# Mutating a nanobody against the KH-like domain of Der

The target is the KH-like domain of the GTPase Der from Chloroherpeton thalassium.

Target sequence: MKIDTSRLNNLMLNDIKRTPPSSKSGKEIKIKYLTQLATEPPLFGLFAGNPQLIEEHYKRFLERKLREHFGFEGTPIELKFRRK

Starting nanobody (numbered sequentially, not by an antibody scheme): QVQLVESGGGLVQVGGSLRLSCVVSGSTISNAFMGWYRQAPGKRREMVADIESDGYAYYAGSVKGRFTISRDNAKKTSYLQMNNVKPEDTGVYYCRLHRGRAYWGQGTQVTVSS

Backbone model:
């Protein structure tokens, strides 16, 4: 139901480090941390510099990793991007 | 300095098969996403397939079940296997690499004869 924030960040930031986001122009996208904002349905906030530059294929990757780590199969997940 | 070179395009009959290759020089493709896009004359460039760094693939609905994207990180190569081709598959096919920024190849022409 509620995911531990430390566990969320440990797993997700490791995936992001291994495969960093890219922008079309090469402008840096610095993802800082994630938090869970709601549980029904699961809503996650991702805080980054230049989050508007994150392309759809990377958003799909992040959603897939969330499901892989925490088992939200068949459950709608929302991932919202926040400037920080 | 990063260069993407597509090859394998040409003329293919409706219902036939063709395999495209994209070789990357000047960069590794490990931990990067790759994709194939296509553009028909007078139309916008559209995504055909994407492959994530671990091999997970996504397809446009129009090619799902007919095309297969793959990658060989050791050879710095992505492949697009095109099976059961249709006239609407005609166009210039572009490889894309997502590594910090978008890199594009110059494209290879695929023409499906009816």

All structures and binding effects here were computed by a predictive model, and none was measured.

## Mutant 1

The binder mutations were F to T at position 33 (CDR1) and R to T at position 101 (CDR3). F33 had rested against target T19, H57, Y58 and F61, while R101 only grazed the target's S22–G26 loop. Predicted affinity fell far below the reference, the best design so far and here the starting one. No reliable pose emerged, plausibly because threonine cannot cover that largely aromatic patch.

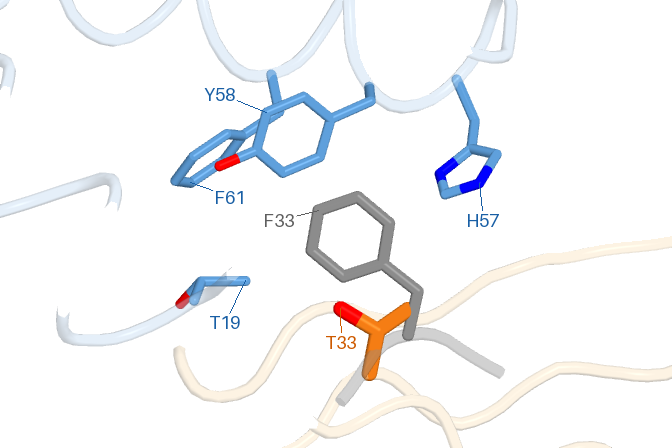
F to T at position 33 beside target T19, H57, Y58 and F61, with the old side chain gray, the new one orange and target residues blue. In every panel, a dashed line is a polar contact in that particular model; the text counts only contacts that most of the models share.

## Mutant 2

In CDR2, E went to L at position 52 and D to N at position 54. E52 had contacted target F61, both acids formed salt bridges with target R64, and D54 also paired with K65. The modelled complex was much weaker, its geometry uncertain. Removing two negative charges opposite a basic helix was the likely cost.

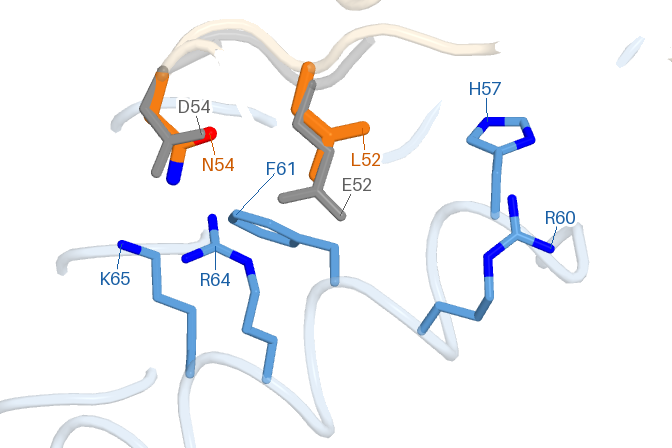
E to L at position 52 and D to N at position 54, overlaid on the reference pose near target R60, F61, R64 and K65.

## Mutant 3

This mutant combined F to Q at position 33 with G to S at position 100 (CDR3). F33 had covered the aromatic patch, and G100 made backbone hydrogen bonds to target S22 and S23. The target was predicted to be engaged far worse than by the reference. The binder could not be placed reliably, and losing the ring was again a suspect.

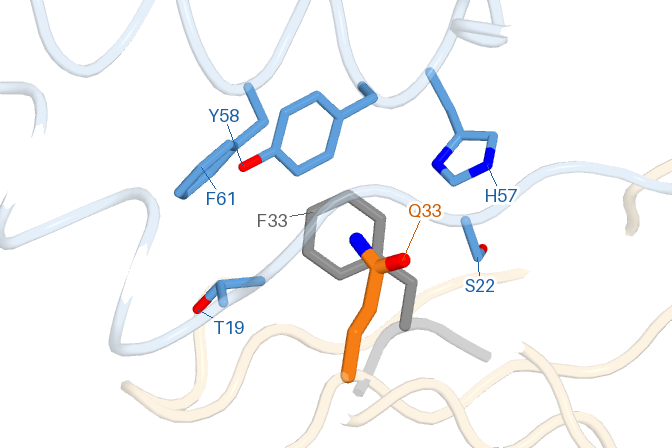
F to Q at position 33, with target T19, H57, Y58 and F61.

## Mutant 4

CDR3 received H to T at position 98 and R to N at position 99. H98 had leaned on target H57 and hydrogen-bonded to it, whereas R99 merely brushed target S22. The prediction classed the pair as strongly affinity-reducing. Without a dependable pose, I could not tell which mutation mattered.

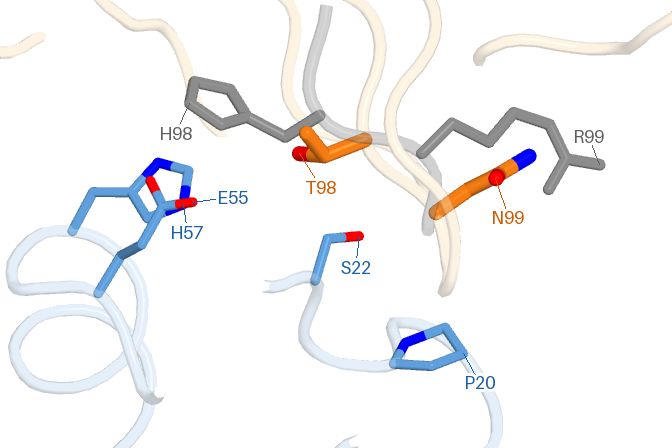
H to T at position 98 and R to N at position 99, with target P20, S22, E55 and H57.

## Mutant 5

Here S to A at position 53 (CDR2) accompanied R to N at position 99. S53 had hydrogen-bonded to target T19, and R99 lay just within reach of S22. The computed consequence for complex formation was a large loss, with no trustworthy pose. Both mutants carrying N99 had now failed, hinting that R99 mattered more than its sparse contacts suggested.

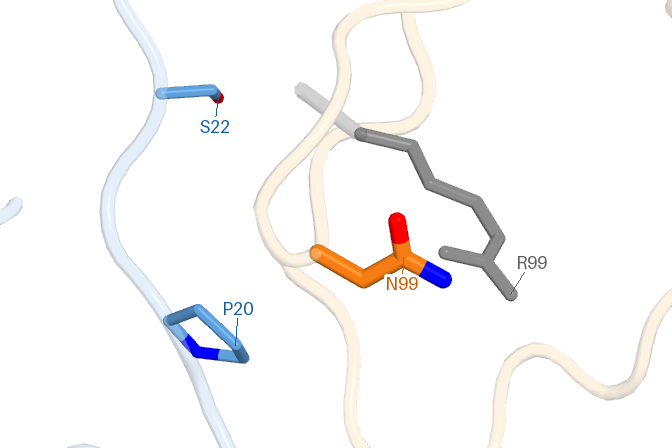
R to N at position 99, near target P20 and S22.

## Mutant 6

The mutations were S to P at position 53 and Y to T at position 56, both in CDR2. S53 had supplied the hydrogen bond to target T19, and Y56 lay against target R64. This binder was expected to bind better, and it became the reference.

P53 now nestled against T19 and T56 kept contact with R64, although binder D54 lost its salt bridge to K65. Proline may have stiffened the loop while trading a polar contact for a nonpolar one, but neither mutation was tested alone.

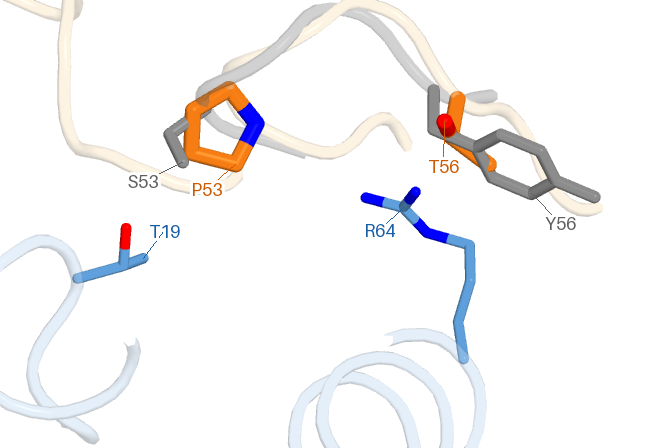
S to P at position 53 and Y to T at position 56, with target T19 and R64.

## Mutant 7

Next came Y to E at binder position 58 (CDR2) and H to K at position 98. Binder Y58 had lain along target R60, and H98 against target H57. Predicted affinity declined steeply from the new reference, and the pose was unresolved. Glutamate offered R60 a complementary charge, but perhaps could not replace a flat ring.

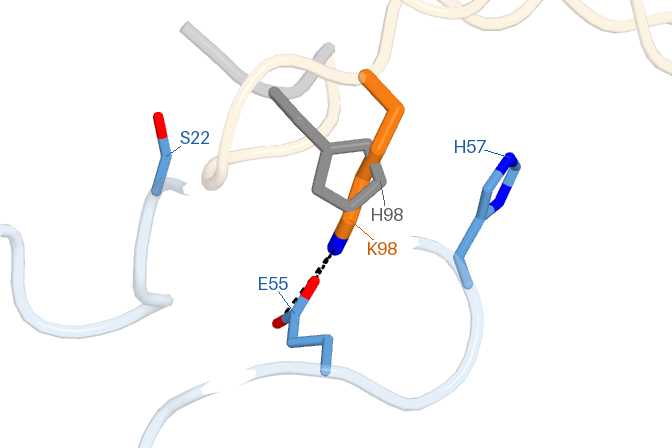
H to K at position 98, with target S22, E55 and H57.

## Mutant 8

This one paired F to S at position 33 with H to F at position 98. Both original rings had touched target H57, with F33 also spanning the rest of the aromatic patch. The complex came out much weaker in the model, with no credible arrangement. A third polar replacement for F33 had failed, consistent with a need for hydrophobic bulk there.

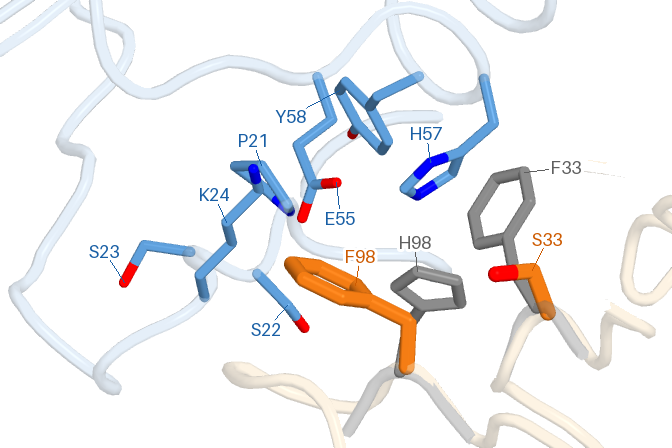
F to S at position 33 and H to F at position 98, overlaid on the reference pose near target S22, E55, H57 and Y58.

## Mutant 9

The binder took Y to W at position 58 and A to T at position 102 (CDR3). Y58 had contacted target R60, while A102 sat against target K24 and made backbone-to-backbone hydrogen bonds with S23 and K24. Predicted engagement was far poorer than for the reference, and the placement was doubtful. Tryptophan may have been too large, or branched threonine may have crowded the backbone pairing.

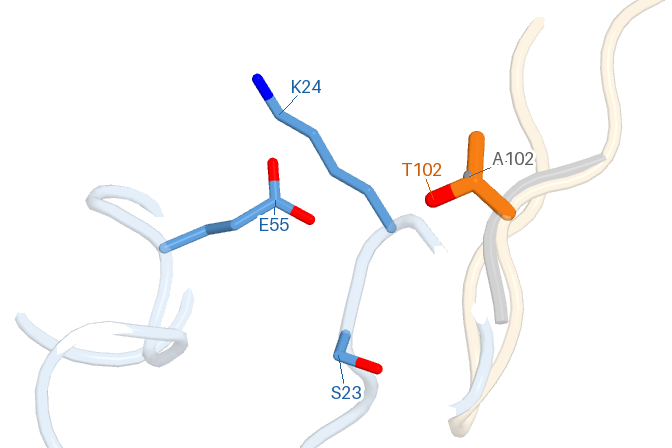
A to T at position 102, overlaid on the reference pose near target S23, K24 and E55.

## Mutant 10

The mutations were G to L at position 100 and A to Q at position 102. Both old residues had held the target's S22–K24 stretch through backbone hydrogen bonds. The computed effect was sharply affinity-reducing, leaving no reliable pose. Either larger side chain might have disturbed the close approach of the two loops.

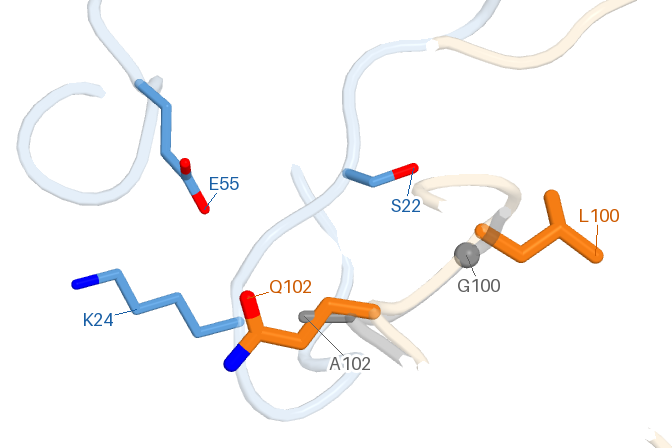
G to L at position 100 and A to Q at position 102, with target S22, K24 and E55.

## Mutant 11

This mutant had P back to S at position 53 and T to E at position 56. P53 had touched target T19, and T56 target R64. The model predicted a large loss in complex formation.

S53 regained its hydrogen bond to T19, binder D54 recovered its salt bridge to K65, and E56 contacted R64 without forming a salt bridge. These contacts did not explain the drop. Losing proline's rigidity or crowding another acid into CDR2 could have contributed.

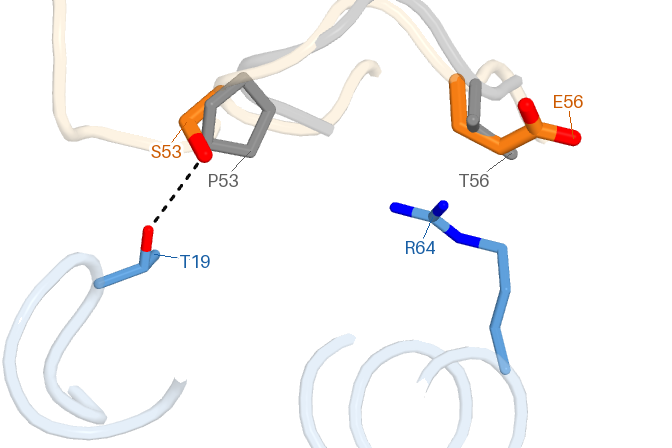
P to S at position 53 and T to E at position 56, with target T19 and R64.

## Mutant 12

Here N went to L at position 31 (CDR1) and E to V at position 52. In the reference, N31 only skimmed target R18 and T19, while E52 touched F61 and paired with R64. The binder was predicted to bind far worse and had no settled pose. As in mutant 2, a hydrophobic residue at 52 could not supply the salt bridge, a likely contributor.

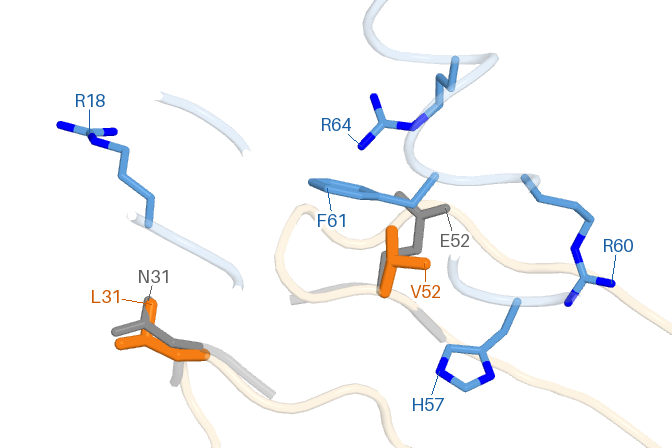
N to L at position 31 and E to V at position 52, overlaid on the reference pose near target R18, F61 and R64.

## Mutant 13

CDR3 received R to D at position 101 and A to E at position 102. R101 had lightly contacted the target's S22–G26 loop, and A102 was paired with its backbone. Computed affinity dropped far below the reference, with the pose uncertain. Acids might seem suited to nearby target K24, but this segment probably depended more on backbone fit than on charge.

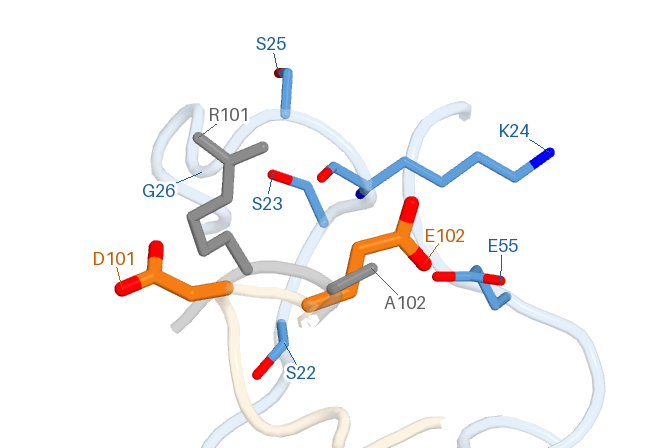
R to D at position 101 and A to E at position 102, overlaid on the reference pose near target S22–G26 and E55.

## Mutant 14

The mutations were H to S at position 98 and G to L at position 100. H98 had rested on target H57, and G100 had backbone bonds to S22 and S23. The modelled complex was tighter, so this became the reference, with P53 and T56 retained.

S98 only grazed target S22, E55 and H57, and L100 kept just the S23 backbone bond. Binder D50 now touched and hydrogen-bonded to H57, perhaps because the smaller serine let that ring settle differently. L100 was tolerated here, which pointed to Q102, or a poor fit with H98, as the trouble in mutant 10.

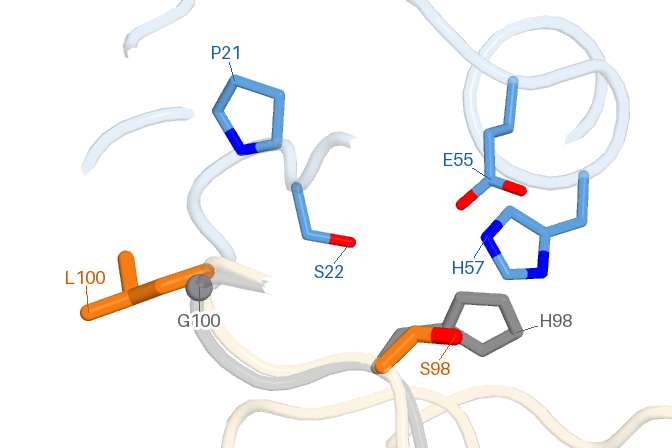
H to S at position 98 and G to L at position 100, with target P21, S22, E55 and H57.

## Mutant 15

This mutant combined Y to R at binder position 58 with R to H at position 101. Y58 had lain against target R60, and R101 at the fringe of the S22–G26 loop. The target was engaged far worse in the prediction, and no pose was convincing. An arginine facing R60 could have added repulsion on top of losing the ring.

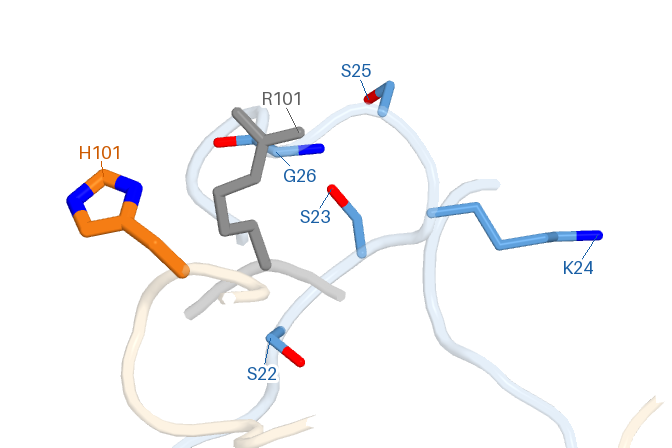
R to H at position 101, beside target S22–G26.

## Mutant 16

Next were T back to Y at position 56 and L to F at position 100. T56 had contacted target R64, and L100 had bonded to the S23 backbone. The pair was predicted to enhance affinity and was carried forward as the reference.

Y56 and F100 kept those same contacts, so the source of the gain was unclear. Tyrosine may offer R64 a broader surface. Its return also suggested that P53, more than T56, had helped mutant 6.

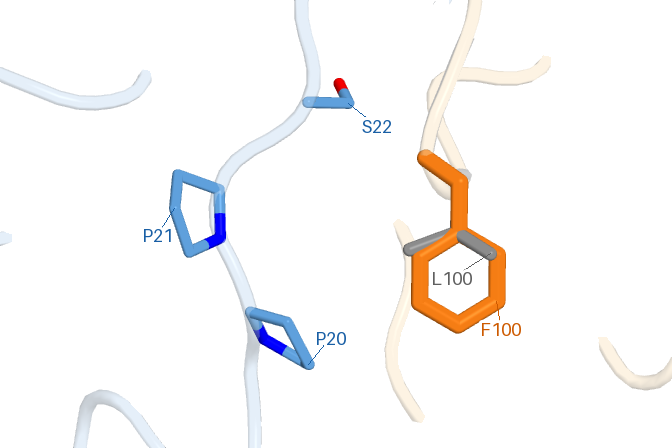
L to F at position 100, near target P20, P21 and S22.

## Mutant 17

The mutations were R to Q at position 99 and R to Y at position 101. Both arginines had made only glancing contact, R99 with target S22 and R101 with S22–G26. The computed result was a large loss in binding.

Q99 brushed target P20, P21 and S22, and Y101 settled against G26, but binder A102 lost its backbone hydrogen bond to K24. The new contact may have pulled the loop pairing out of alignment.

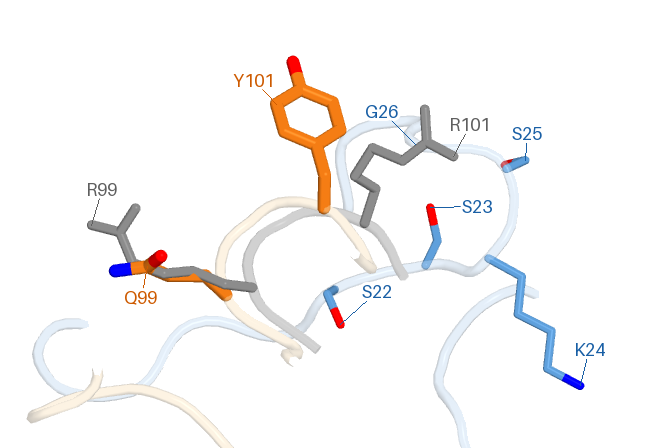
R to Q at position 99 and R to Y at position 101, beside target S22–G26.

## Mutant 18

This mutant carried Y to N at binder position 58 and S to G at position 98. Y58 had flanked target R60, while S98 lightly touched S22, E55 and H57. It was expected to bind far worse, and its pose was undetermined. Losing tyrosine was again a suspect, though glycine may also have loosened CDR3.

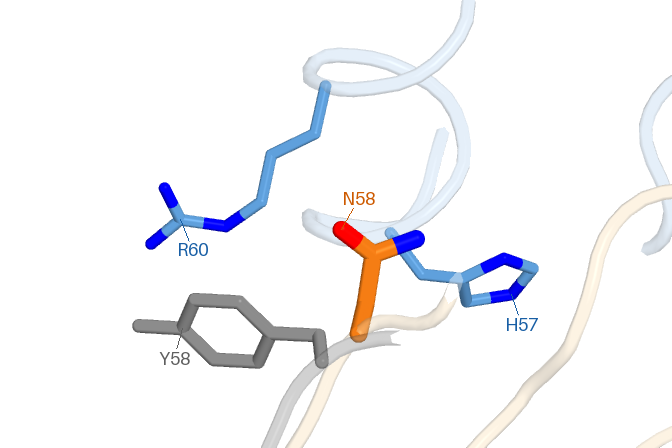
Y to N at binder position 58, with target H57 and R60.

## The best design and what the predictions favor

Mutant 16 was best overall, with a confidently modelled interface and far better predicted binding than the start. Its net mutations were S to P at position 53, H to S at position 98 and G to F at position 100.

Final sequence: QVQLVESGGGLVQVGGSLRLSCVVSGSTISNAFMGWYRQAPGKRREMVADIEPDGYAYYAGSVKGRFTISRDNAKKTSYLQMNNVKPEDTGVYYCRLSRFRAYWGQGTQVTVSS

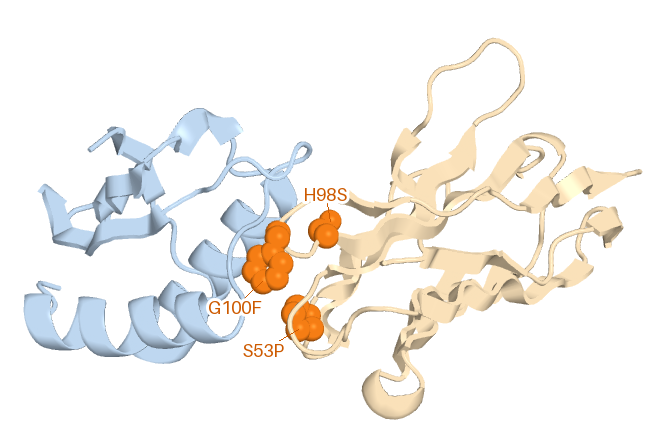
The final complex, with the target pale blue, the binder pale orange and side chains differing from the start as orange spheres.

Mutations always came in pairs, so single-position preferences remain inferences. Against the target's helices, the predictions favor an aromatic F33 over H57, Y58 and F61, acidic E52 and D54 facing R64, and tyrosines at binder positions 56 and 58 alongside R64 and R60. They also favor P53 against target T19 and a small polar S98, with binder D50 bonding to H57. Binder R96 paired with target E55, though neither it nor D50 was varied.

At the target's S23–K24 loop, the predictions favor preserving backbone hydrogen bonds from binder positions 100 and 102. Position 100 accepted a large hydrophobic residue alongside S98, whereas 102 did best as alanine.

The predictions argue against polar replacements for F33, removing the acids at 52 and 54, replacing binder Y58 or enlarging A102. They also favor keeping R99 and R101, since every mutant that altered either fared far worse despite their slight contacts.